# Shaping a nanobody against a nuclear transport factor 2 family protein

The target is a nuclear transport factor 2 family protein from a Xanthomonadales bacterium.

Target sequence: MSERAAVDRAIGLYFEGMNGNDAAVVALTDDVVFTGPMQPEPLTGEAAVRQHISEIAPFVARMDRKQTLIDGDQAAVVLEFEGLNGVVIEGVDLFRVRDGRICFNQSFFDTRPLLAGAR

Starting nanobody, numbered sequentially along the chain: EVQLVESGGGLVQPGGSLRLSCVGSGRFSSIFYAGWYRQAPGQEPEFLARIYFLGEIEYADSVKGRFTISRDLAKSTVYLQMDYLKPEDTAVYYCNAKALGETEEAWGQGTQVTVSS

Computed backbone of the complex, before any changes:
């Protein structure tokens, strides 16, 4: 499997886990780091990141992979997220993949739709 | 480790309003949920309201229409707006939160609300 194909597959498993409420399918390294607007202190380690995914996935109505740009072991993914409460967030995630597993994710999105609470 | 500090309690007349604040530090801005409970002397703690990561809100039936939970993610703060207060609302009010990626809840030390003429 090419490096590009391995990166794309690891990202696909992340979206599958979120959309299917199945954090176990997501391929993570032991030392994985997740960060973003909701994590001013990064989440580190497979256990913490997998628990994070398992807490979010049940609230996902859909998470659409709009565009994927891959360069070596890294990717930028333009996505759209819709929660079961109808909130919609558009954003970009950066990924780094090592040995077919995600070792880094950073999310960029507007948090203002989340401030007032759900409809 | 999440540390939570409540404020905004005090003495208020029946029919009045108060706004409670709960400010978190450390991992608080990575919350899965945050919420409010109250406890009057000699009574079991009572759930009041909770707001989840994506903004879903739950209220106890006893406070629906009078209490409103909200948050400010930039300030790591959760609020409880309490309107039309009654003597029966007299209690110590506690916030709690569970951070994303953690298994244990954190609790504040509480703030006293007294509704009396």
């Amino acid at each position: 499997m090419s490096e590009r194909a391995a990166v794309d597959r690891a990202i696909g498993l992340y979206f599958e886990g979120m959309n299917g409420n199945d954090a176990a399918v997501v391929a993570l390294t032991d030392d994985v780091v997740f960060t973003g607007p909701m994590q001013p202190e990064p989440l580190t380690g497979e256990a913490a990141v997998r628990q994070h995914i398992s807490e979010i996935a049940p609230f996902v109505a859909r998470m659409d992979r709009k565009q994927t740009l891959i360069d070596g072991d890294q990717a930028a993914v333009v996505l759209e997220f819709e929660g079961l409460n109808g909130v919609v967030i558009e954003g970009v995630d950066l990924f780094r993949v090592r040995d077919g597993r995600i070792c880094f994710n950073q999310s960029f999105f507007d948090t203002r739709p989340l401030l007032a609470g759900a409809r | 480790e999440v540390q939570l500090v409540e404020s905004g309690g005090g003495l208020v007349q029946p029919g009045g309003s108060l706004r409670l604040s709960c400010v978190g530090s450390g991992r608080f801005s990575s919350i899965f949920y945050a919420g409010w409970y109250r406890q009057a002397p000699g009574q079991e703690p009572e759930f009041l309201a909770r707001i989840y990561f994506l903004g879903e809100i739950e209220y106890a039936d006893s406070v629906k229409g009078r209490f409103t939970i909200s948050r400010d993610l930039a300030k790591s703060t959760v609020y409880l707006q309490m309107d039309y207060l009654k003597p029966e609302d007299t209690a110590v009010y506690y916030c709690n939160a569970k951070a994303l990626g953690e298994t244990e809840e954190a609790w504040g030390q509480g703030t006293q609300v007294t509704v009396s003429s």

Every structure and outcome here reflects how a prediction model sees the interface, and none comes from a laboratory measurement.

## Round 1: F32D/G101A

The paired replacement F32D/G101A is predicted to diminish binding. It trades an aromatic ring for a carboxylate in the nanobody's first binding loop, CDR1, and adds a methyl group in the third, CDR3. Neither the starting design nor the variant has a reliable placement on the target, so contacts cannot explain the result. The starting design remains the baseline.

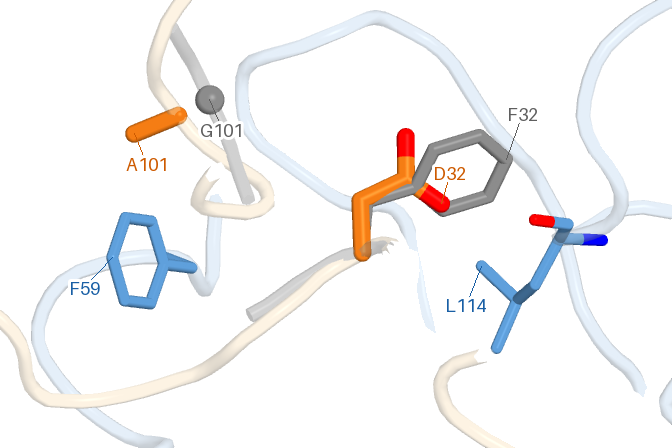
F32D/G101A near target F59 and L114, with the old binder laid onto the new pose; old side chains are gray, new ones orange and target residues blue. Throughout, dashed lines are the polar contacts of just the one model drawn; the description keeps to bonds found in a majority of the models.

## Round 2: S30T/I51L/E56R/K98I

S30T/I51L/E56R/K98I gives a poorer predicted binder and is set aside. Two conservative replacements accompany a charge reversal in CDR2 and the loss of a positive charge in CDR3. The charge changes are chemically the larger ones, but the binding geometry is uncertain and none of the four can be singled out.

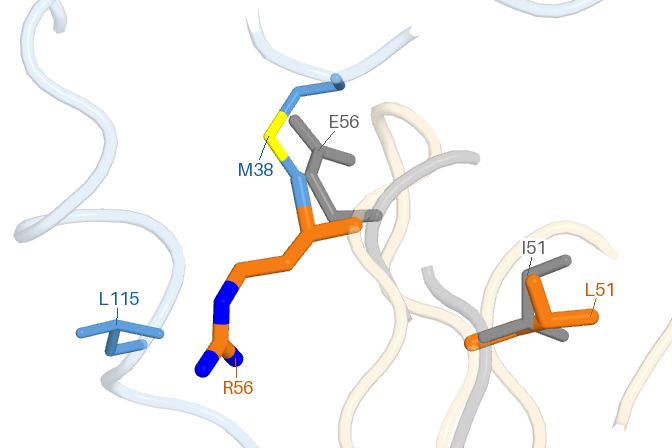
E56R and I51L with target M38 and L115, the old binder superimposed on the new pose.

## Round 3: F32H/G55W

With F32H/G55W, the modelled interaction gets weaker. The CDR1 ring becomes smaller and more polar, while a flexible CDR2 glycine gives way to a bulky indole. Either could disturb its loop, although there are no dependable contacts to confirm this. The baseline is unchanged.

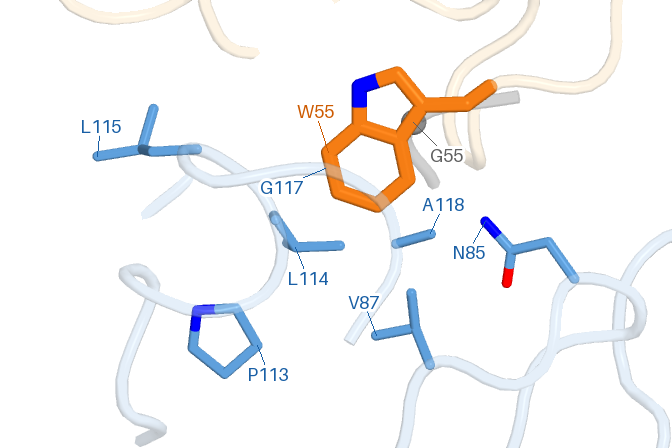
G55W with nearby target residues, including N85, V87, L114 and L115.

## Round 4: F32L

On its own, F32L is predicted to destabilize the complex. Leucine preserves hydrophobic character but gives up the flat aromatic face, which suggests that hydrophobicity alone is insufficient at binder position 32. That inference rests on chemistry, since the docking is still unsettled. Phenylalanine stays.

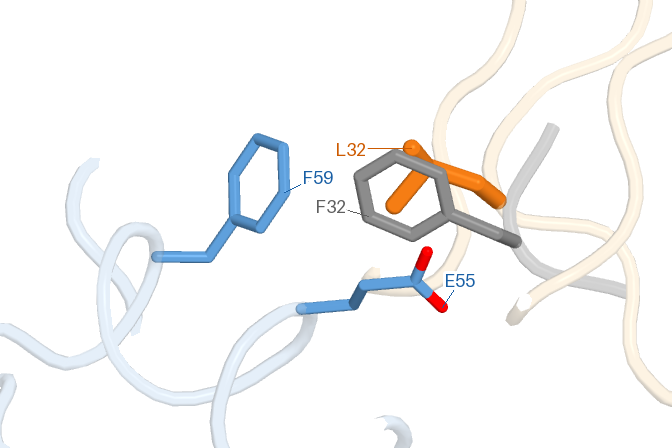
F32L beside target E55 and F59.

## Round 5: G26A/S30A/L54M/G55P

G26A/S30A/L54M/G55P is predicted to be tolerated, leaving the design about level with the baseline. Two glycines become more restrictive residues, a hydroxyl disappears and a branched side chain becomes a flexible thioether. No defined binding mode emerges, and the individual effects may be small or may cancel. The replacements are not carried forward.

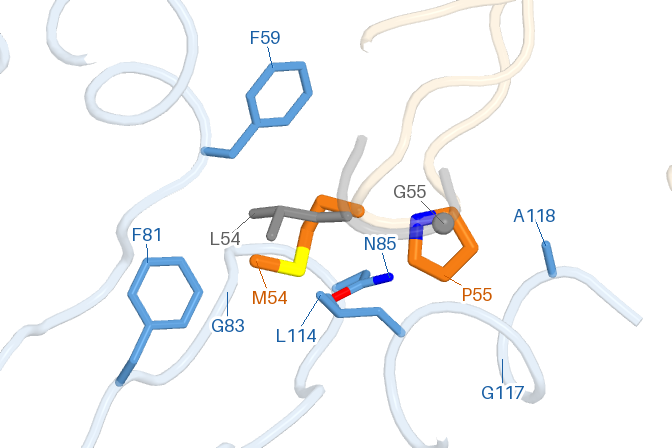
L54M and G55P among target residues including F59, F81, G83 and N85.

## Round 6: S29I/F53L/G101V/T103Q

The combination S29I/F53L/G101V/T103Q is predicted to be damaging and is dropped. It adds branched hydrophobic groups to CDR1 and CDR3, removes an aromatic ring from CDR2 and lengthens a polar side chain. Without a trustworthy interface, a helpful replacement could be hidden among harmful ones.

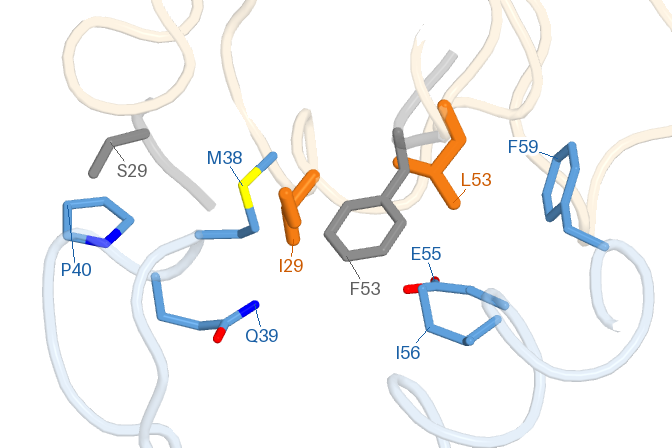
F53L and S29I with target residues including M38, P40, I56 and F59.

## Round 7: F32N/G55D

F32N/G55D is predicted to diminish binding, so the baseline holds. Both replacements introduce short polar groups, which are costly to take out of water unless they find partners. That cost or the loss of the ring could matter, but the model offers no firm contacts to judge by.

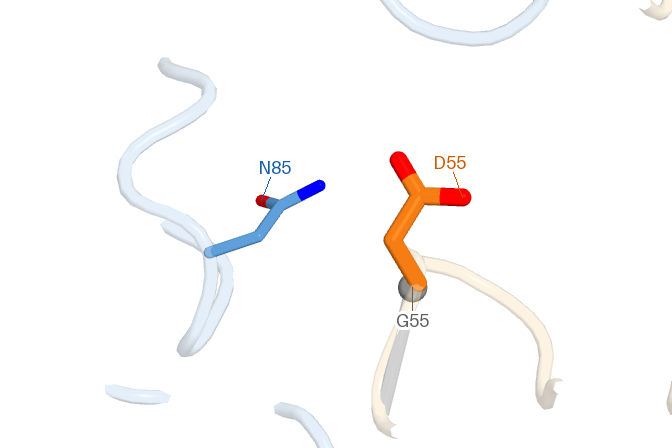
G55D near target N85, with the old binder overlaid on the new pose.

## Round 8: K98R

The single replacement K98R makes a poorer predicted binder. Arginine retains the positive charge but spreads it over a larger, planar group, so size or geometry appears to matter at binder position 98. The pose is too uncertain to say more, and lysine is retained.

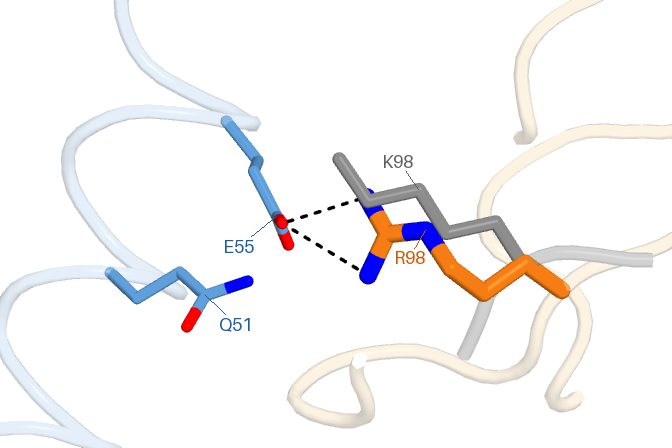
K98R alongside target Q51 and E55.

## Round 9: F32K/F53Y/A99P/L100P

F32K/F53Y/A99P/L100P is predicted to destabilize the complex. Consecutive prolines constrain CDR3 and remove backbone hydrogen bond donors, while CDR1 exchanges a ring for a charge and CDR2 gains a hydroxyl. The unresolved interface cannot distinguish among these possible causes. None of the replacements is kept.

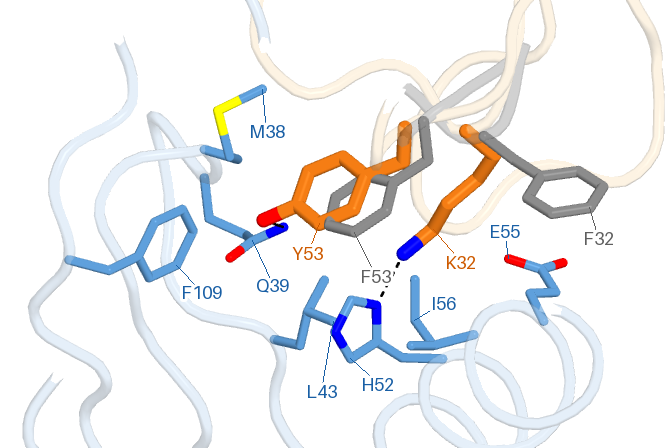
F53Y and F32K with target residues including M38, H52, E55 and I56.

## Round 10: R27Y/S30Y/F32K/A99Y

After R27Y/S30Y/F32K/A99Y, the modelled interaction gets weaker and the baseline stands. Tyrosine is common in antibody interfaces, yet three new ones fail to settle this nanobody on its target. Every variant so far that removes binder F32 has fared worse, though only F32L isolates that position.

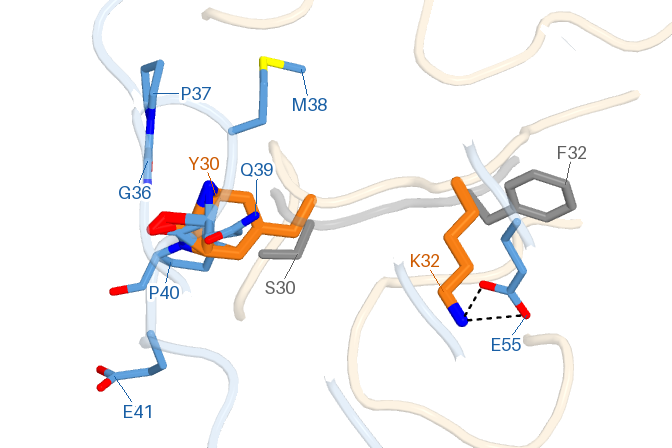
S30Y and F32K near the target's G36 to E41 stretch and E55.

## Round 11: L100N/G101S

L100N/G101S is predicted to be damaging and is discarded. Both replacements make CDR3 more polar. Losing leucine's nonpolar surface is a plausible cause, although neither design docks clearly enough to show it.

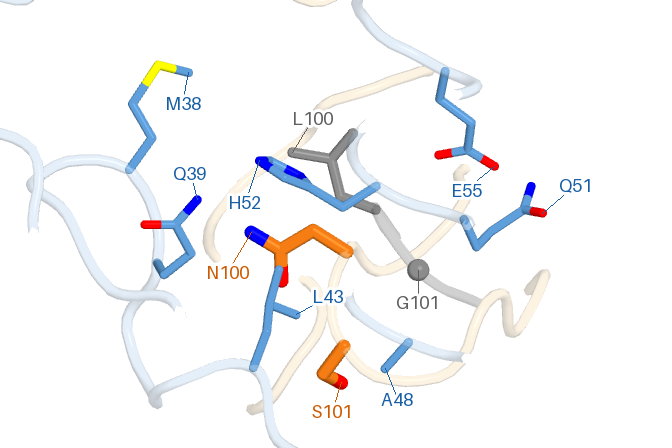
L100N/G101S with target residues including M38, L43, A48 and H52.

## Round 12: S29L/L100F

S29L/L100F is predicted to boost binding greatly and becomes the new baseline. For the first time, the nanobody adopts a well-defined position. Binder L29 rests against T111 and L114 in a helical part of the target. Binder F100 meets the target's loop residue M38 and its helical residues H52, E55 and I56.

Both replacements enlarge the nonpolar surface. Leucine offers a hydrocarbon partner to another leucine, and the phenyl ring presents a broad face to methionine, histidine and isoleucine. Anchoring two loops on separate patches may be what fixes the orientation, but the credit cannot be divided between them.

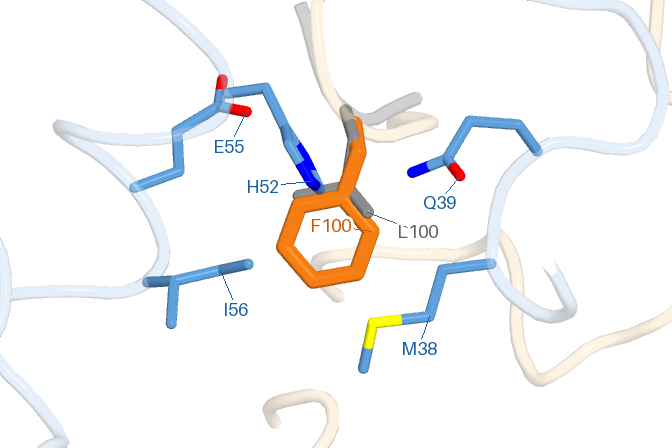
L100F among target M38, Q39, H52, E55 and I56.

## Round 13: G101A

G101A is predicted to stabilize the complex by a large margin and joins the baseline. Binder G101 engages the target through a backbone hydrogen bond to E55. Alanine preserves that bond and adds packing against target L43 and A48.

The methyl group probably fills a small hydrophobic space, and it may also reduce the loop's flexibility. The same replacement is part of the unfavorable pair in round 1, where F32D may have masked it or the interface it needs may not yet have formed.

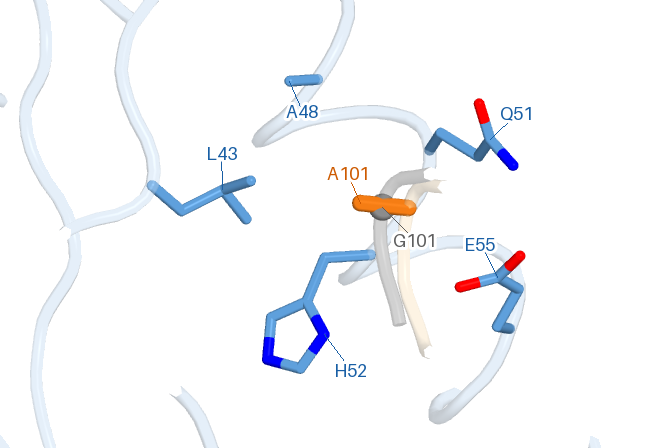
G101A with target L43, A48, Q51, H52 and E55.

## Round 14: L29W/E56R

L29W/E56R yields a poorer predicted binder. In the current baseline, binder L29 lies against target P37 and T111. Tryptophan keeps P37 but exchanges T111 for target M38 and L115. Binder E56 contacts target F59 and N85 and forms a hydrogen bond with the N85 backbone, whereas arginine retains only the F59 contact.

Elsewhere, binder L54 gains target F59, but binder F53 loses target M38 and the framework residue L73 loses target L114. The indole may displace its neighbors, the lost hold on N85 may be costly, or both. Neither replacement is adopted.

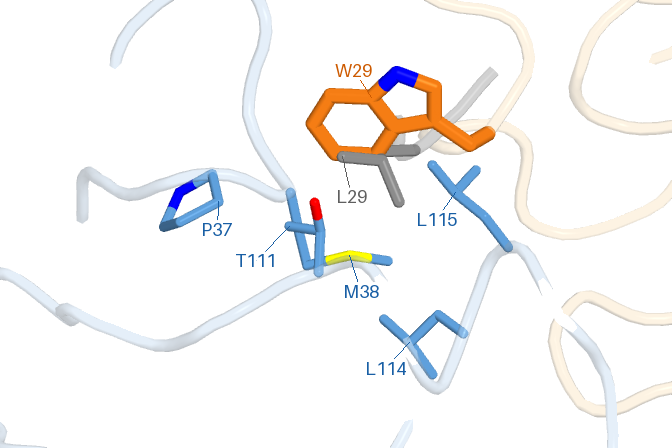
L29W with target P37, M38, T111, L114 and L115.

## Round 15: S30M/F53A/L54I/A101R

S30M/F53A/L54I/A101R is predicted to be severely damaging, and the nanobody no longer has a reliable placement. All four positions touch the target in the baseline. Binder S30 meets target P40, and binder F53 nestles against target M38, I56 and F59. Binder L54 contacts target F81 and makes a backbone hydrogen bond to target N85.

Truncating F53 removes a ring from a hydrophobic cluster, and arginine seems ill suited to the spot where binder A101 meets target L43 and A48. These are likely causes, though neither is tested alone. The baseline is retained.

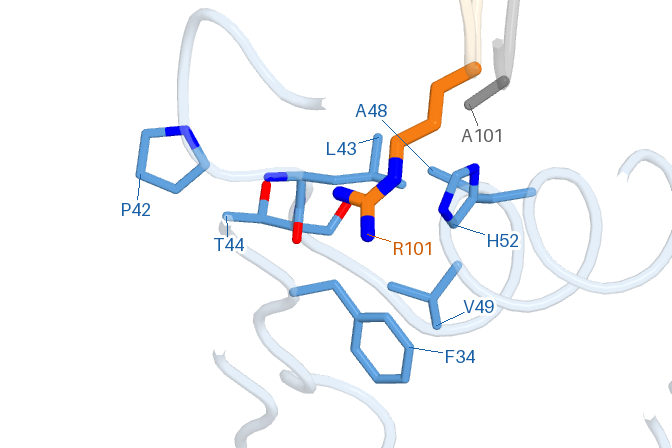
A101R near target residues including L43, A48, V49 and H52, with the variant laid onto the earlier design's pose.

## Round 16: F32W/G55D

With F32W/G55D, the modelled interaction gets much weaker and the defined pose is lost. Binder F32 ordinarily lies against target E55 and F59, while binder G55 only grazes target N85. Tryptophan may be too large for the first site, or aspartate may bring an unwelcome charge or backbone restriction to the second. The pair is rejected.

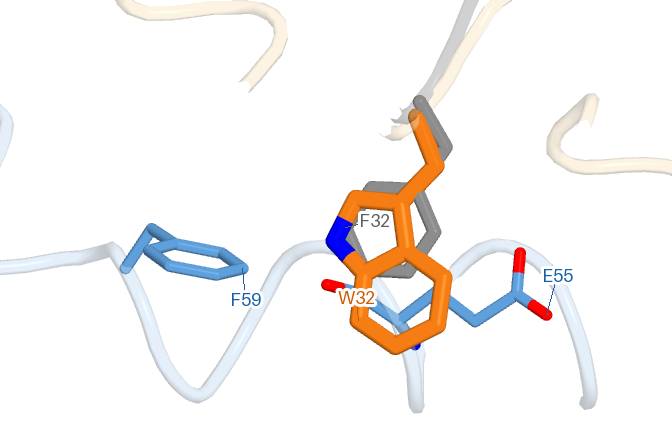
F32W next to target E55 and F59.

## Round 17: E102S

E102S is predicted to be tolerated, with essentially no change in binding. Either residue makes a backbone hydrogen bond to target Q51, which probably explains why the glutamate side chain is dispensable. Binder L29 loses its contact with target P37 at no evident net cost. The baseline keeps E102.

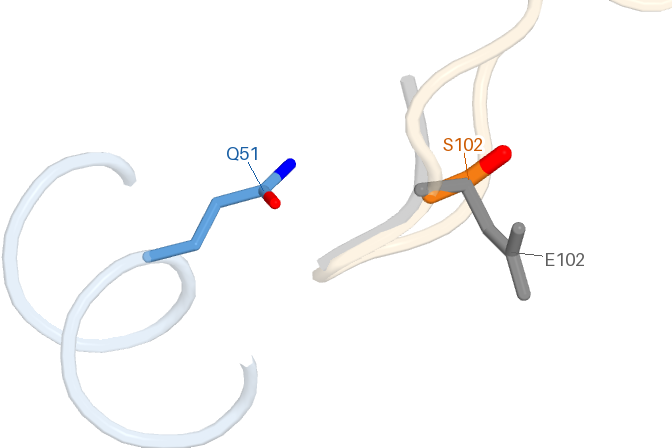
E102S beside target Q51.

## Round 18: F32Y/E56F/A99E/E102S

F32Y/E56F/A99E/E102S is predicted to be advantageous, and all four replacements are carried forward. Binder Y32 maintains the packing against target E55 and F59. Binder F56 gives up glutamate's hydrogen bond to the target N85 backbone, but still contacts F59 and N85 and now reaches target L84. Binder E99 just brushes target P40, where alanine had no steady contact, and S102 preserves the backbone bond to target Q51.

The surrounding contacts also shift. Binder L54 gains packing against target F59 and N85, binder L29 gains target L115 while losing P37, and binder L73 loses target L114. Broader hydrophobic packing by CDR2 is a reasonable explanation for the gain, but only E102S has been examined alone, with a neutral result. Since the E56 hydrogen bond disappears both here and in round 14, its loss does not by itself decide the outcome.

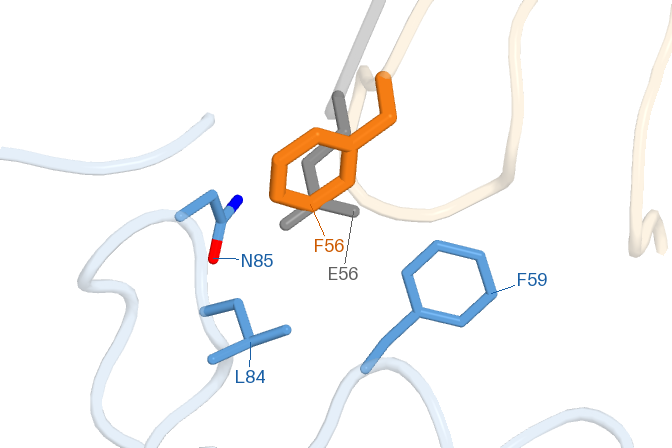
E56F with target F59, L84 and N85.

## The resulting nanobody

The best design overall comes from round 18. It carries S29L/F32Y/E56F/A99E/L100F/G101A/E102S and is a far better predicted binder than the starting nanobody, with a confidently modelled interface.

Final sequence: EVQLVESGGGLVQPGGSLRLSCVGSGRFLSIYYAGWYRQAPGQEPEFLARIYFLGFIEYADSVKGRFTISRDLAKSTVYLQMDYLKPEDTAVYYCNAKEFASTEEAWGQGTQVTVSS

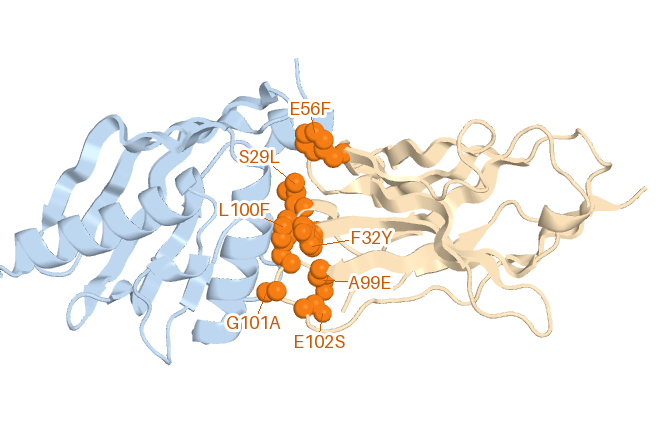
The whole final complex, with the target pale blue, the binder pale orange and the side chains that differ from the start as orange spheres.

## What this target wants from a binder

The predictions favor closely fitted hydrophobic contacts from all three loops. In CDR3, they favor an aromatic ring at position 100 against target M38, H52, E55 and I56, followed by alanine at 101 against target L43 and A48. That alanine is the one large gain traced to a single replacement. In CDR1, they favor leucine at 29 against target T111, L114 and L115, and phenylalanine or tyrosine at 32. Binder Y32 and the CDR2 residues Y52, F53, L54 and F56 all gather around target F59, making aromatic and aliphatic side chains the apparent preference there.

Polar contacts complete the modelled interface. Binder K98 forms a salt bridge with target E55, binder R27 donates a hydrogen bond to the target P37 backbone, and the binder backbone at 54, 101 and 102 bonds to target N85, E55 and Q51, respectively. Position 102 accepts either glutamate or serine.

On the starting design, the predictions disfavor leucine at 32 and arginine at 98. With less certainty, because these replacements come in combinations, they also argue against tryptophan at 29 or 32, small polar or charged residues at 32, loss of the ring at 53, aspartate or tryptophan at 55, and arginine at 56 or 101. Added bulk appears to help only where the target has room and a matching nonpolar surface.